The starting design is a 63-residue helical minibinder directed at a TPR repeat-containing protein from Nostocales. The target chain shown may be a single domain of that protein.

Target sequence: MDIYQLKKKADICLQQDDFTTAISIYEQCLDLTPDHITLFWYLGLSWLLLVDAEKCHEVWLSGFANREFADDNEALSEFIDFLKKQSQEYLNIRKYAIAQKIYEAILEWDDSQAEVYYNLGYAIANQGDLETDISYWETVVQIQHVNYVCIATDRC

Starting binder sequence: MEAVYRRVAEIVRSKPATAQGGIEAIDETLQLIRAEGITDKEDQREIIRRFYEAAPENVEAAR

Computed backbone of the complex, before any changes:
């Protein structure tokens, strides 16, 4: 089975919440192509969803350490975009707890994006937690205000 | 309070179904809470619940 077919099998397992099998197959993919950074992203995501944040963190850091990129800022931006896409897909199919975990992971890497805070609040509220308070909302609005000032003054 | 809940639903429905539209709706709802002098915590929690009840189920990420 070639790398393309192996990765597709792993992706299917991940979509079916079979995180243990997905991890095993992504590791096989990395044995074949050890410098393919998106495999580290999917492997780390699988560990995150299996609720092993320590393994997830190790895997994602390893991906950045083993990459061949001309621009480190581009790699980080692509990583954040990957996580945003994953969390949005889970939110769209109403897997709110999973989406929450991914949104929280995004904020550990980039805590400045108000859209992520909004979607996190939406995911939490849809899990039946009606304890969302005004201070969380004020945080979301405050982050939007800071982003506006950065754009208007070319200062971040 | 029924008039407030109706206004909250109107605010939410008046915005695009995007994260940016949702943030604008949050800001306007906070302004409404202040303008109406709503300080009771249980009233505020109910407003938040009504907000998300009216919100679109899927919100696209803003760019």
């Amino acid at each position: 089975m070639d790398i393309y077919q192996l990765k597709k099998k792993a992706d299917i397992c991940l979509q079916q919440d079979d995180f243990t099998t997905a991890i095993s197959i992504y590791e096989q993919c990395l044995d074949l192509t050890p410098d393919h950074i998106t495999l580290f992203w999917y492997l780390g995501l699988s560990w995150l969803l299996l609720v092993d944040a320590e393994k997830c963190h190790e895997v994602w850091l390893s991906g950045f350490a083993n990459r061949e990129f001309a621009d480190d800022n581009e790699a980080l931006s692509e990583f954040i975009d990957f996580l945003k896409k994953q969390s949005q897909e889970y939110l769209n199919i109403r897997k709110y707890a999973i989406a929450q975990k991914i949104y929280e992971a995004i904020l550990e890497w980039d805590d400045s994006q108000a859209e992520v805070y909004y979607n996190l609040g939406y995911a939490i509220a849809n899990q039946g937690d009606l304890e969302t308070d005004i201070s969380y909302w004020e945080t979301v609005v405050q982050i939007q205000h800071v982003n506006y000032v950065c754009i208007a003054t070319d200062r971040c | 309070m029924e008039a407030v809940y109706r206004r909250v639903a109107e605010i939410v429905r008046s915005k695009p179904a995007t994260a940016q539209g949702g943030i604008e709706a949050i800001d306007e709802t906070l302004q409404l809470i202040r303008a109406e002098g709503i300080t009771d915590k249980e009233d505020q929690r109910e407003i938040i619940r009504r907000f998300y009840e009216a919100a679109p189920e899927n919100v696209e990420a803003a760019r």

All structures and effects described here are computed, not measured, and rest on how a structure prediction model rates the interface.

The binder lays helices 2 and 3 across a mostly helical face of the target. Binder residues I26, T29, L30, I48, F51 and Y52 surround target W137, and Y52 also hydrogen-bonds to it. Binder I23 sits among target A114, Y118, V140 and Q144, while binder E57 forms a salt bridge with target R94.

Each trial mutates the template, meaning the best design so far. Mutations and positions up to 63 refer to the binder, and higher numbers refer to the target.

## Trial 1: D27->E

D27->E leaves predicted affinity about the same. Both acidic side chains rest against target V141 from helix 2, and the longer glutamate also reaches a hydrogen bond with H145. The added bond brings no clear benefit, so the starting design remains the template.

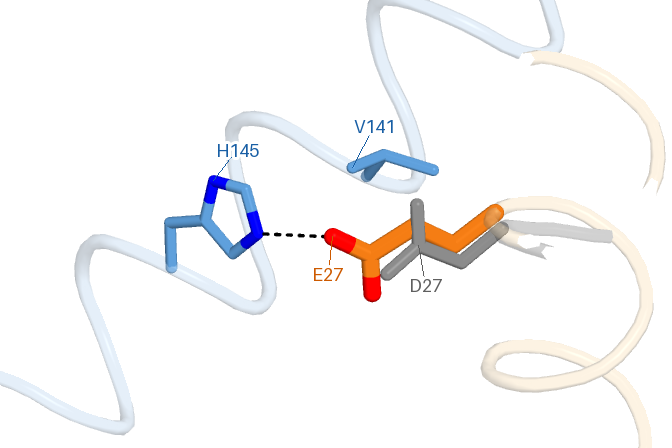
D27->E beside target V141 and H145, with the old side chain in gray, the new one in orange and target residues in blue. Here and below, any dashes link polar atoms that lie close in one sampled model; the text goes by what most predictions agree on, which may be fewer bonds.

## Trial 2: A55->V

A55->V is predicted to stabilize the complex. Alanine at this helix 3 position only grazes target Y118 and Y122, whereas valine packs against Y122, and binder A19 gains contact with Y118. The larger nonpolar side chain probably covers the aromatic ring better in this setting. The variant becomes the template.

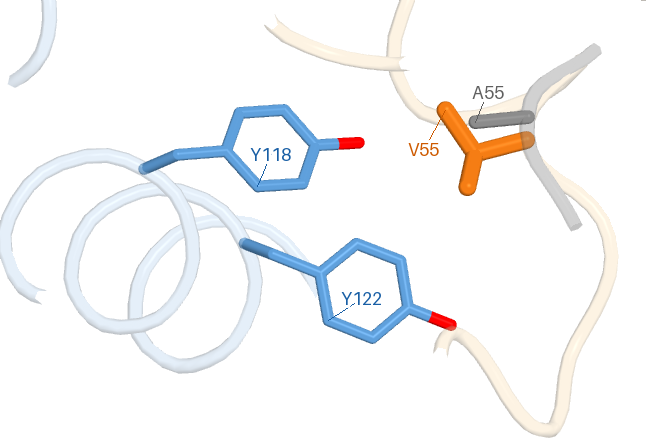
A55->V with target Y118 and Y122.

## Trial 3: A19->I

With A19->I, predicted affinity is much lower. Isoleucine meets the same target residues as alanine, E115 and Y118, but binder L30 loses I134 and V55 loses Y122. Extra bulk at this end of helix 2 may prop the binder away from the surface elsewhere.

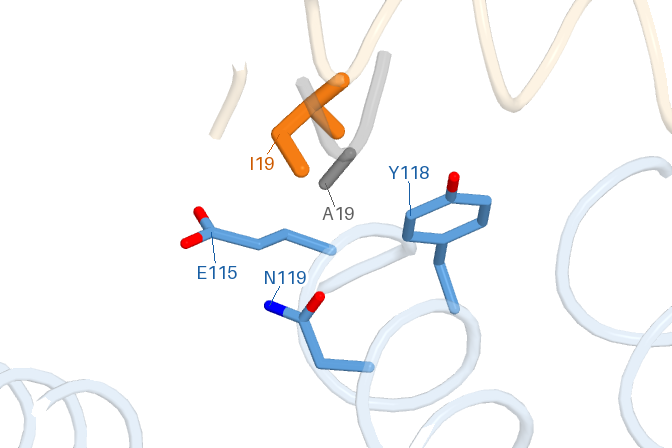
A19->I near target E115, Y118 and N119.

## Trial 4: I23->S

I23->S is computed to be strongly unfavorable. In the template, isoleucine fills the space among target A114, Y118, V140 and Q144. With serine, the binder cannot be placed reliably, so its new contacts are unknown. A small polar group is a poor substitute for a branched hydrocarbon, and I23 likely serves as a hydrophobic anchor for helix 2.

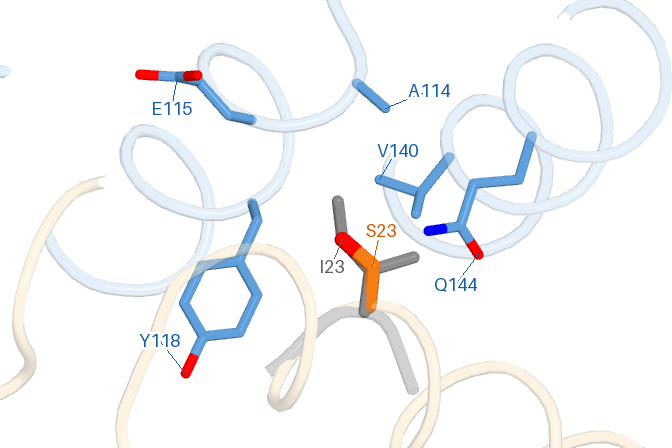
I23->S among target A114, E115, Y118, V140 and Q144.

## Trial 5: I48->Q + N58->H

Computed binding hardly moves with I48->Q + N58->H. In helix 3, glutamine keeps the contacts of isoleucine with target D133 and W137, adds I134, and hydrogen-bonds to the D133 backbone. Position 58 exchanges a marginal contact with N92 for packing on Y122. The added contacts yield no net gain, and neither mutation is kept.

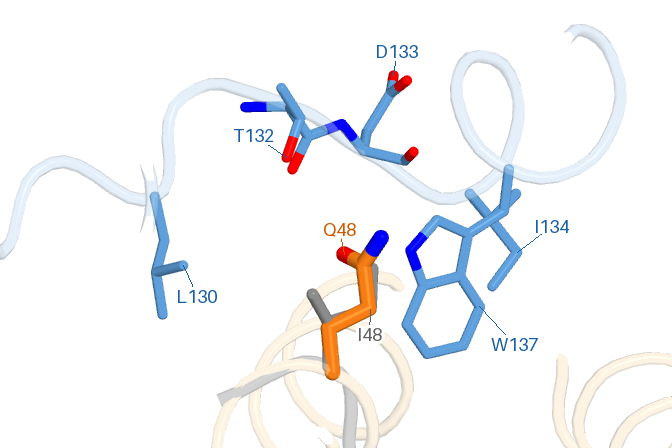
I48->Q with target L130, T132, D133, I134 and W137.

## Trial 6: G22->I

The predicted effect of G22->I is strongly negative. Glycine in helix 2 scarcely reaches target Y118. Isoleucine packs against that ring, but its neighbor I23 no longer does, and binder A19 and I48 lose E115 and D133, respectively. The new side chain appears to act as a wedge where the helix needs a close approach.

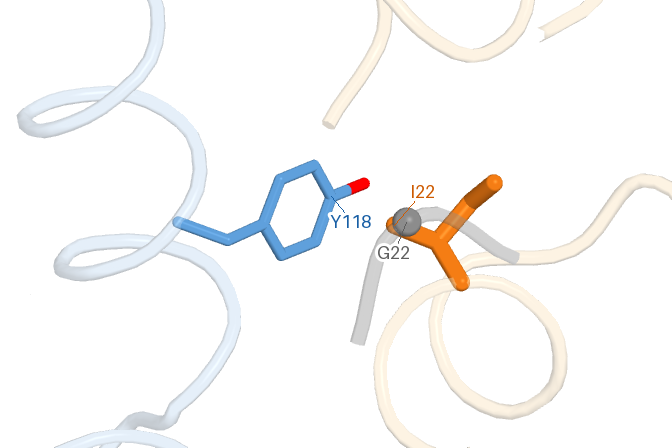
G22->I next to target Y118.

## Trial 7: L30->K

L30->K is predicted to destabilize the complex severely. Leucine projects from helix 2 onto target I134, W137 and E138, while the lysine variant has no dependable modelled placement. Although E138 might seem to invite a positive charge, the cost of putting one beside I134 and W137 probably outweighs any attraction.

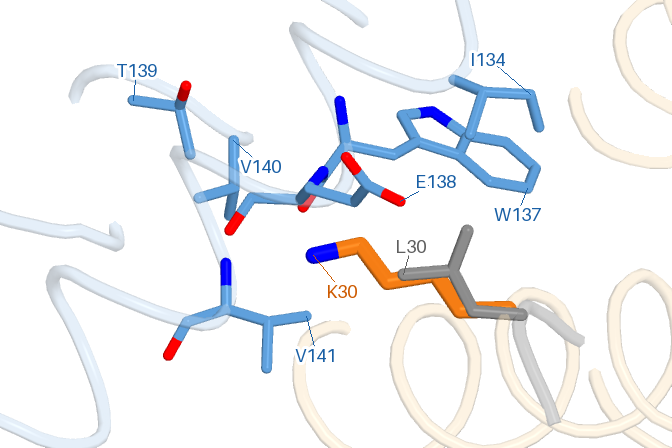
L30->K laid onto the earlier design's pose, near target I134, W137, E138 and V141.

## Trial 8: N58->H + V59->P

N58->H + V59->P is computed to be roughly neutral. Asparagine only brushes target N92, and histidine does little more with Q88 and N92. Neither the template's valine nor the proline holds a stable target contact. This late stretch of helix 3 seems peripheral, which may explain why even a helix-breaking residue is tolerated. The template is unchanged.

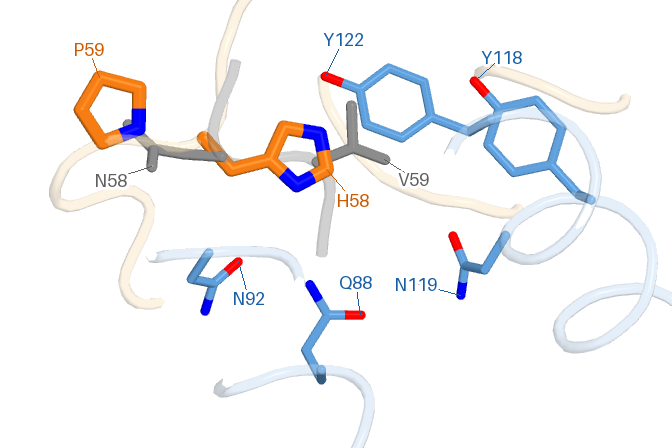
N58->H + V59->P with target Q88, N92, Y118, N119 and Y122.

## Trial 9: L30->I + E60->N

Computed binding goes down sharply with L30->I + E60->N. Isoleucine retains target W137 and E138 but misses I134. In helix 3, position 60 moves from the fringes of Q88 and N119 onto Y122. Binder A19 also parts from E115 and Y118, and Q20 loses its hydrogen bond to Q144. Altered branching at 30, lost charge at 60, or both could be responsible.

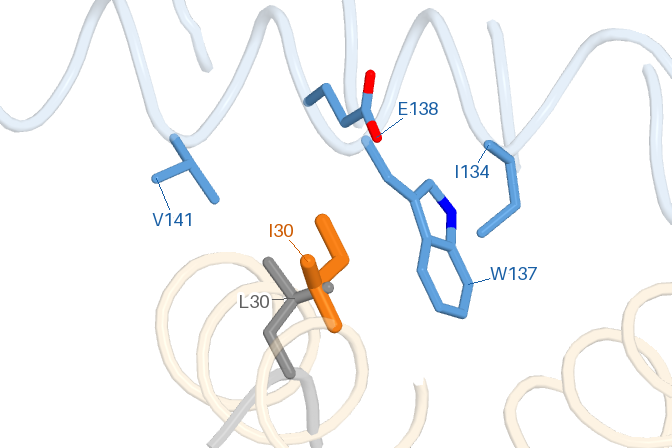
L30->I against target I134, W137, E138 and V141.

## Trial 10: E60->K

Predicted affinity is far lower for E60->K. Glutamate makes only glancing contact with target Q88 and N119, whereas lysine settles on Y122. Binder V55 loses that same ring, and A19 loses Y118. Asparagine also moves onto Y122 in trial 9, suggesting that this contact comes at the expense of better packing elsewhere.

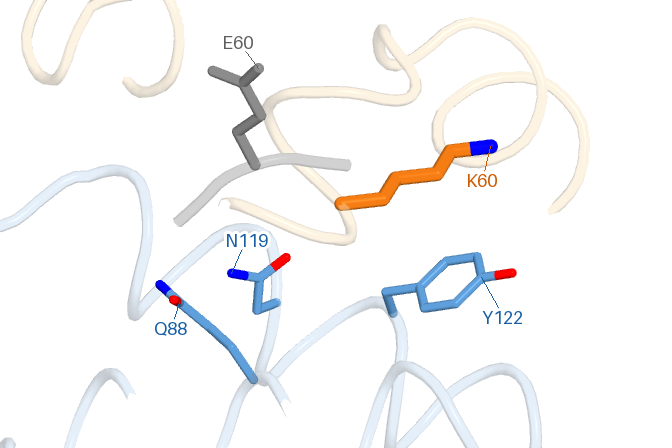
E60->K near target Q88, N119 and Y122.

## Trial 11: F51->L

F51->L is computed to be unfavorable. Phenylalanine in helix 3 lies against target W137, but leucine finds no lasting partner. Binder T29 loses W137, I48 loses D133, and the hydrogen bond from Q20 to Q144 disappears. A new salt bridge from K41 to D133 and packing of I23 on V141 do not compensate. Leucine is probably too small to complete the cluster around the tryptophan.

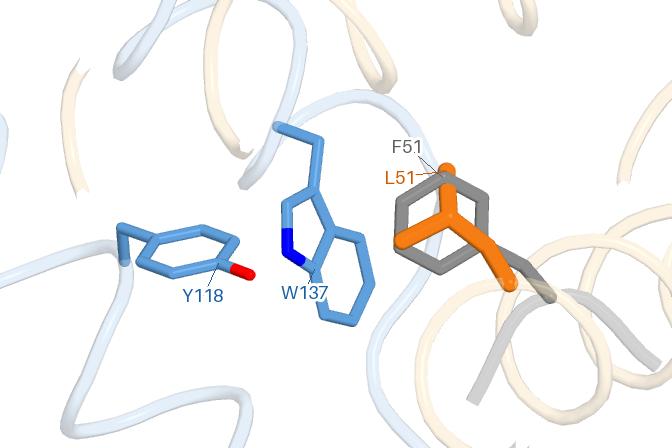
F51->L with target Y118 and W137.

## Trial 12: F51->E

F51->E has a large negative predicted effect. Glutamate still touches target W137, as phenylalanine does, although binder A19 loses Y118. Contact alone is evidently insufficient, and the likely penalty is stripping water from a carboxylate in aromatic surroundings. Together with the leucine result, this points to a need for both size and nonpolar character.

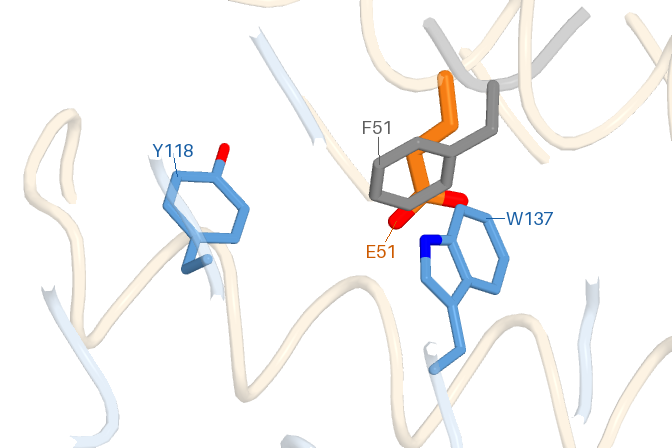
F51->E beside target Y118 and W137.

## Trial 13: P56->S

Computed binding goes up with P56->S. Proline only skims target Y122, while serine hydrogen-bonds to N126. Binder R34 gains a salt bridge to E138, and E60 replaces E57 as the partner of target R94, although binder R63 also approaches that positive charge. The gain may reflect the new hydrogen bond, a more regular helix 3 without proline, or both. The template now carries V55 and S56.

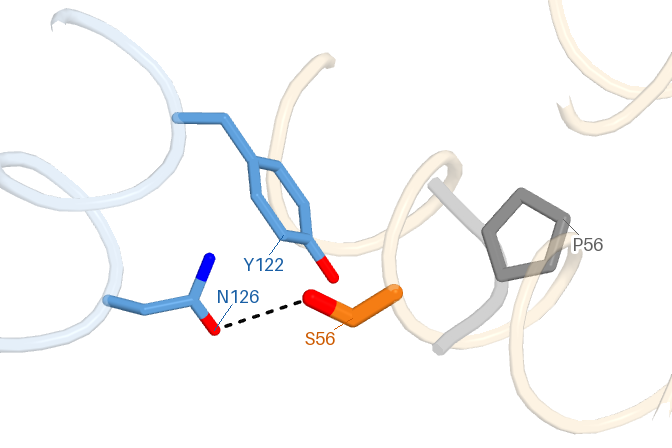
P56->S with target Y122 and N126.

## Trial 14: I48->T

I48->T makes little difference to predicted affinity. Isoleucine contacts target L130, D133 and W137, of which threonine keeps only W137, and the salt bridge from binder R34 to E138 is lost. Those outer contacts appear dispensable, whereas every side chain tried at position 48 preserves the one with W137. The template retains I48.

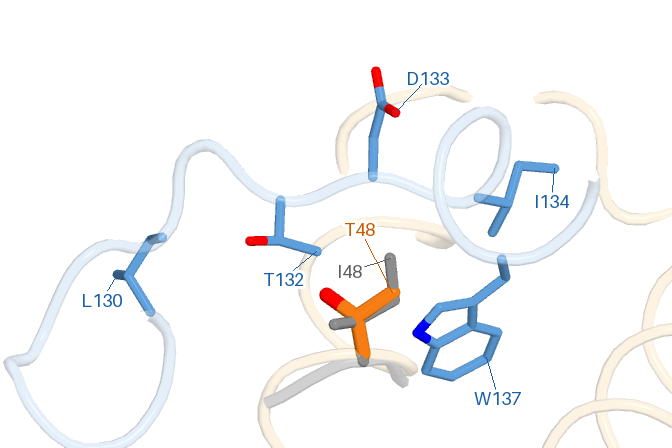
I48->T among target L130, T132, D133, I134 and W137.

## Trial 15: D27->E + V55->A

Predicted affinity is higher with D27->E + V55->A, and both mutations enter the template. Position 27 stays on target V141 and position 55 on Y122. Binder F51 gains Y118, while A19 loses it and R34 loses its salt bridge to E138.

Alanine now packs on a ring it hardly reaches in the starting design, so S56 may have removed the need for valine. The contacts do not clearly explain the gain, however, and neither mutation is tested alone in this background.

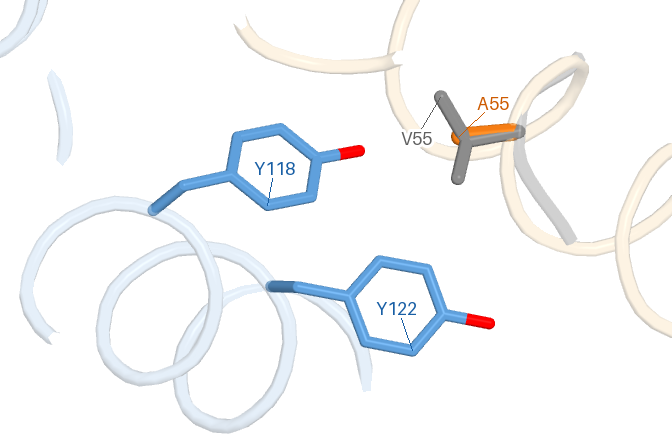
V55->A beside target Y118 and Y122.

## Trial 16: L30->N + R49->K

L30->N + R49->K is predicted to destabilize the complex greatly. Asparagine replaces leucine's packing on target I134, W137 and E138 with a hydrogen bond to W137. Position 49 in helix 3 remains marginal, near L130 before and Y122 after. The binder shifts: Y52 gains Y118, but Q20, E27 and I48 lose Q144, V141 and D133, respectively. Loss of the leucine is the likelier cause, given trial 7, though the pair is not separated.

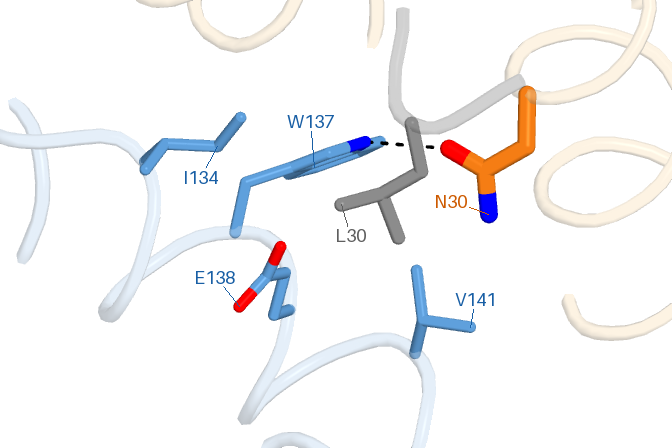
L30->N with target I134, W137, E138 and V141.

## Trial 17: E60->K

On the current template, E60->K lowers computed binding. Glutamate now forms a salt bridge with target R94, and lysine puts a positive charge beside that arginine, presumably turning attraction into repulsion. Lysine is also disfavored in trial 10, before this bridge exists, so the pairing is unlikely to be the whole explanation.

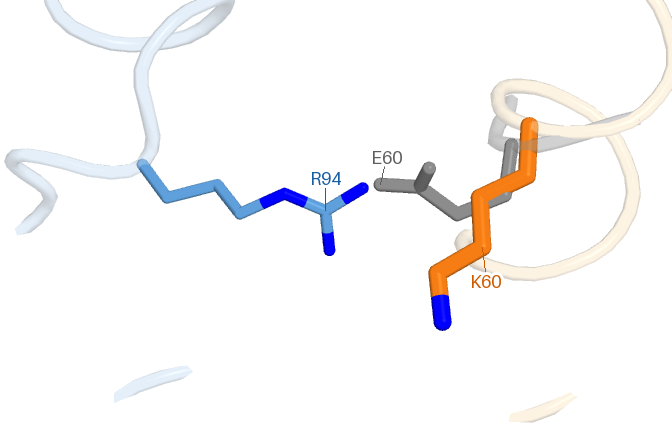
E60->K next to target R94.

## Trial 18: F51->Y + A55->G

F51->Y + A55->G is computed to be highly unfavorable. Tyrosine keeps target W137 but loses Y118, and glycine gives up Y122. Binder Y52 loses G121, and the polar links from Q20 to Q144 and E60 to R94 break. New packing of A19 on Y118, L30 on V141 and R45 on E131 does not offset this. The added hydroxyl may fit poorly, or glycine may loosen helix 3, and the trial cannot distinguish the two.

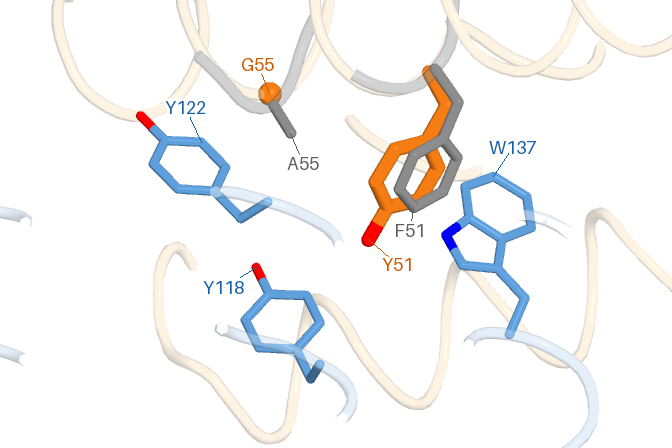
F51->Y + A55->G with target Y118, Y122 and W137.

## Trial 19: G22->V + R63->L

With G22->V + R63->L, predicted affinity is much lower. Valine presses on target Y118, which glycine only approaches. At the binder's terminus, leucine removes a like charge near R94 but forfeits arginine's hydrogen bond to the N92 backbone. The binder moves, bringing Y52 onto Y118 while A19 loses E115 and I23 loses A114 and Y118. The resemblance to trial 6 suggests crowding at position 22, without excluding a contribution from position 63.

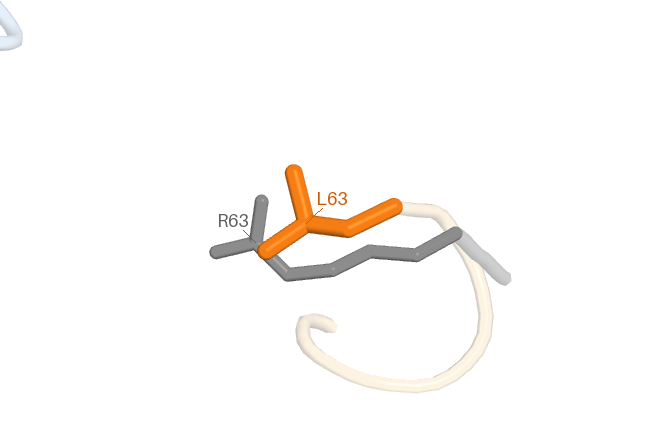
R63->L with the old binder laid onto the new pose and no target residue near enough to be drawn.

## The final design

The best design is the template from trial 15.

Final binder sequence: MEAVYRRVAEIVRSKPATAQGGIEAIEETLQLIRAEGITDKEDQREIIRRFYEAASENVEAAR

It differs from the start by D27->E + P56->S, since position 55 returns to alanine. Its predicted affinity is far higher than that of the starting design, and its interface is modelled with confidence.

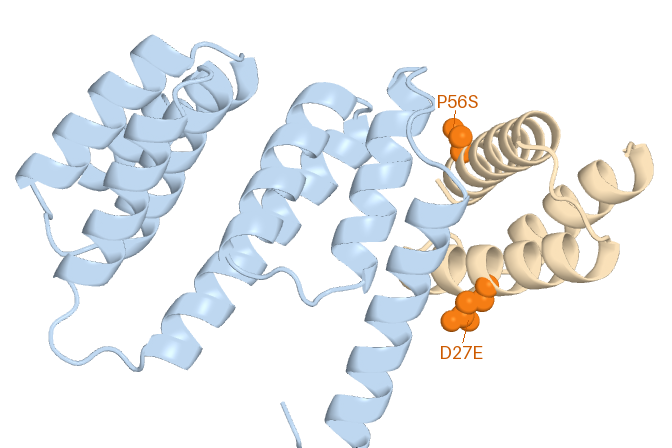
The whole final complex, with the target in pale blue, the binder in pale orange and the side chains changed by D27->E + P56->S as orange spheres.

## What the target wants from a binder

The predictions favor a closely fitted nonpolar surface around target W137 and Y118. Binder I23, L30 and F51 appear to carry it, with a branched hydrophobe preferred at 23, leucine at 30 and phenylalanine at 51. I26, T29 and Y52 complete this surface in the model but are not varied.

Along helix 3, the predictions favor serine over proline at 56, a small nonpolar residue at 55 against target Y122, and glutamate at 60 near target R94. Whether alanine or valine suits position 55 seems to depend on the rest of the sequence. Positions 48, 58 and 59 tolerate the substitutions tried, and 27 accepts either acidic residue.

The changes to avoid, by these predictions, are added bulk at A19 or G22, polar or charged side chains at 23, 30 or 51, and a positive charge at 60. A new contact at the edge is not expected to repay disturbed packing around the target's aromatic residues.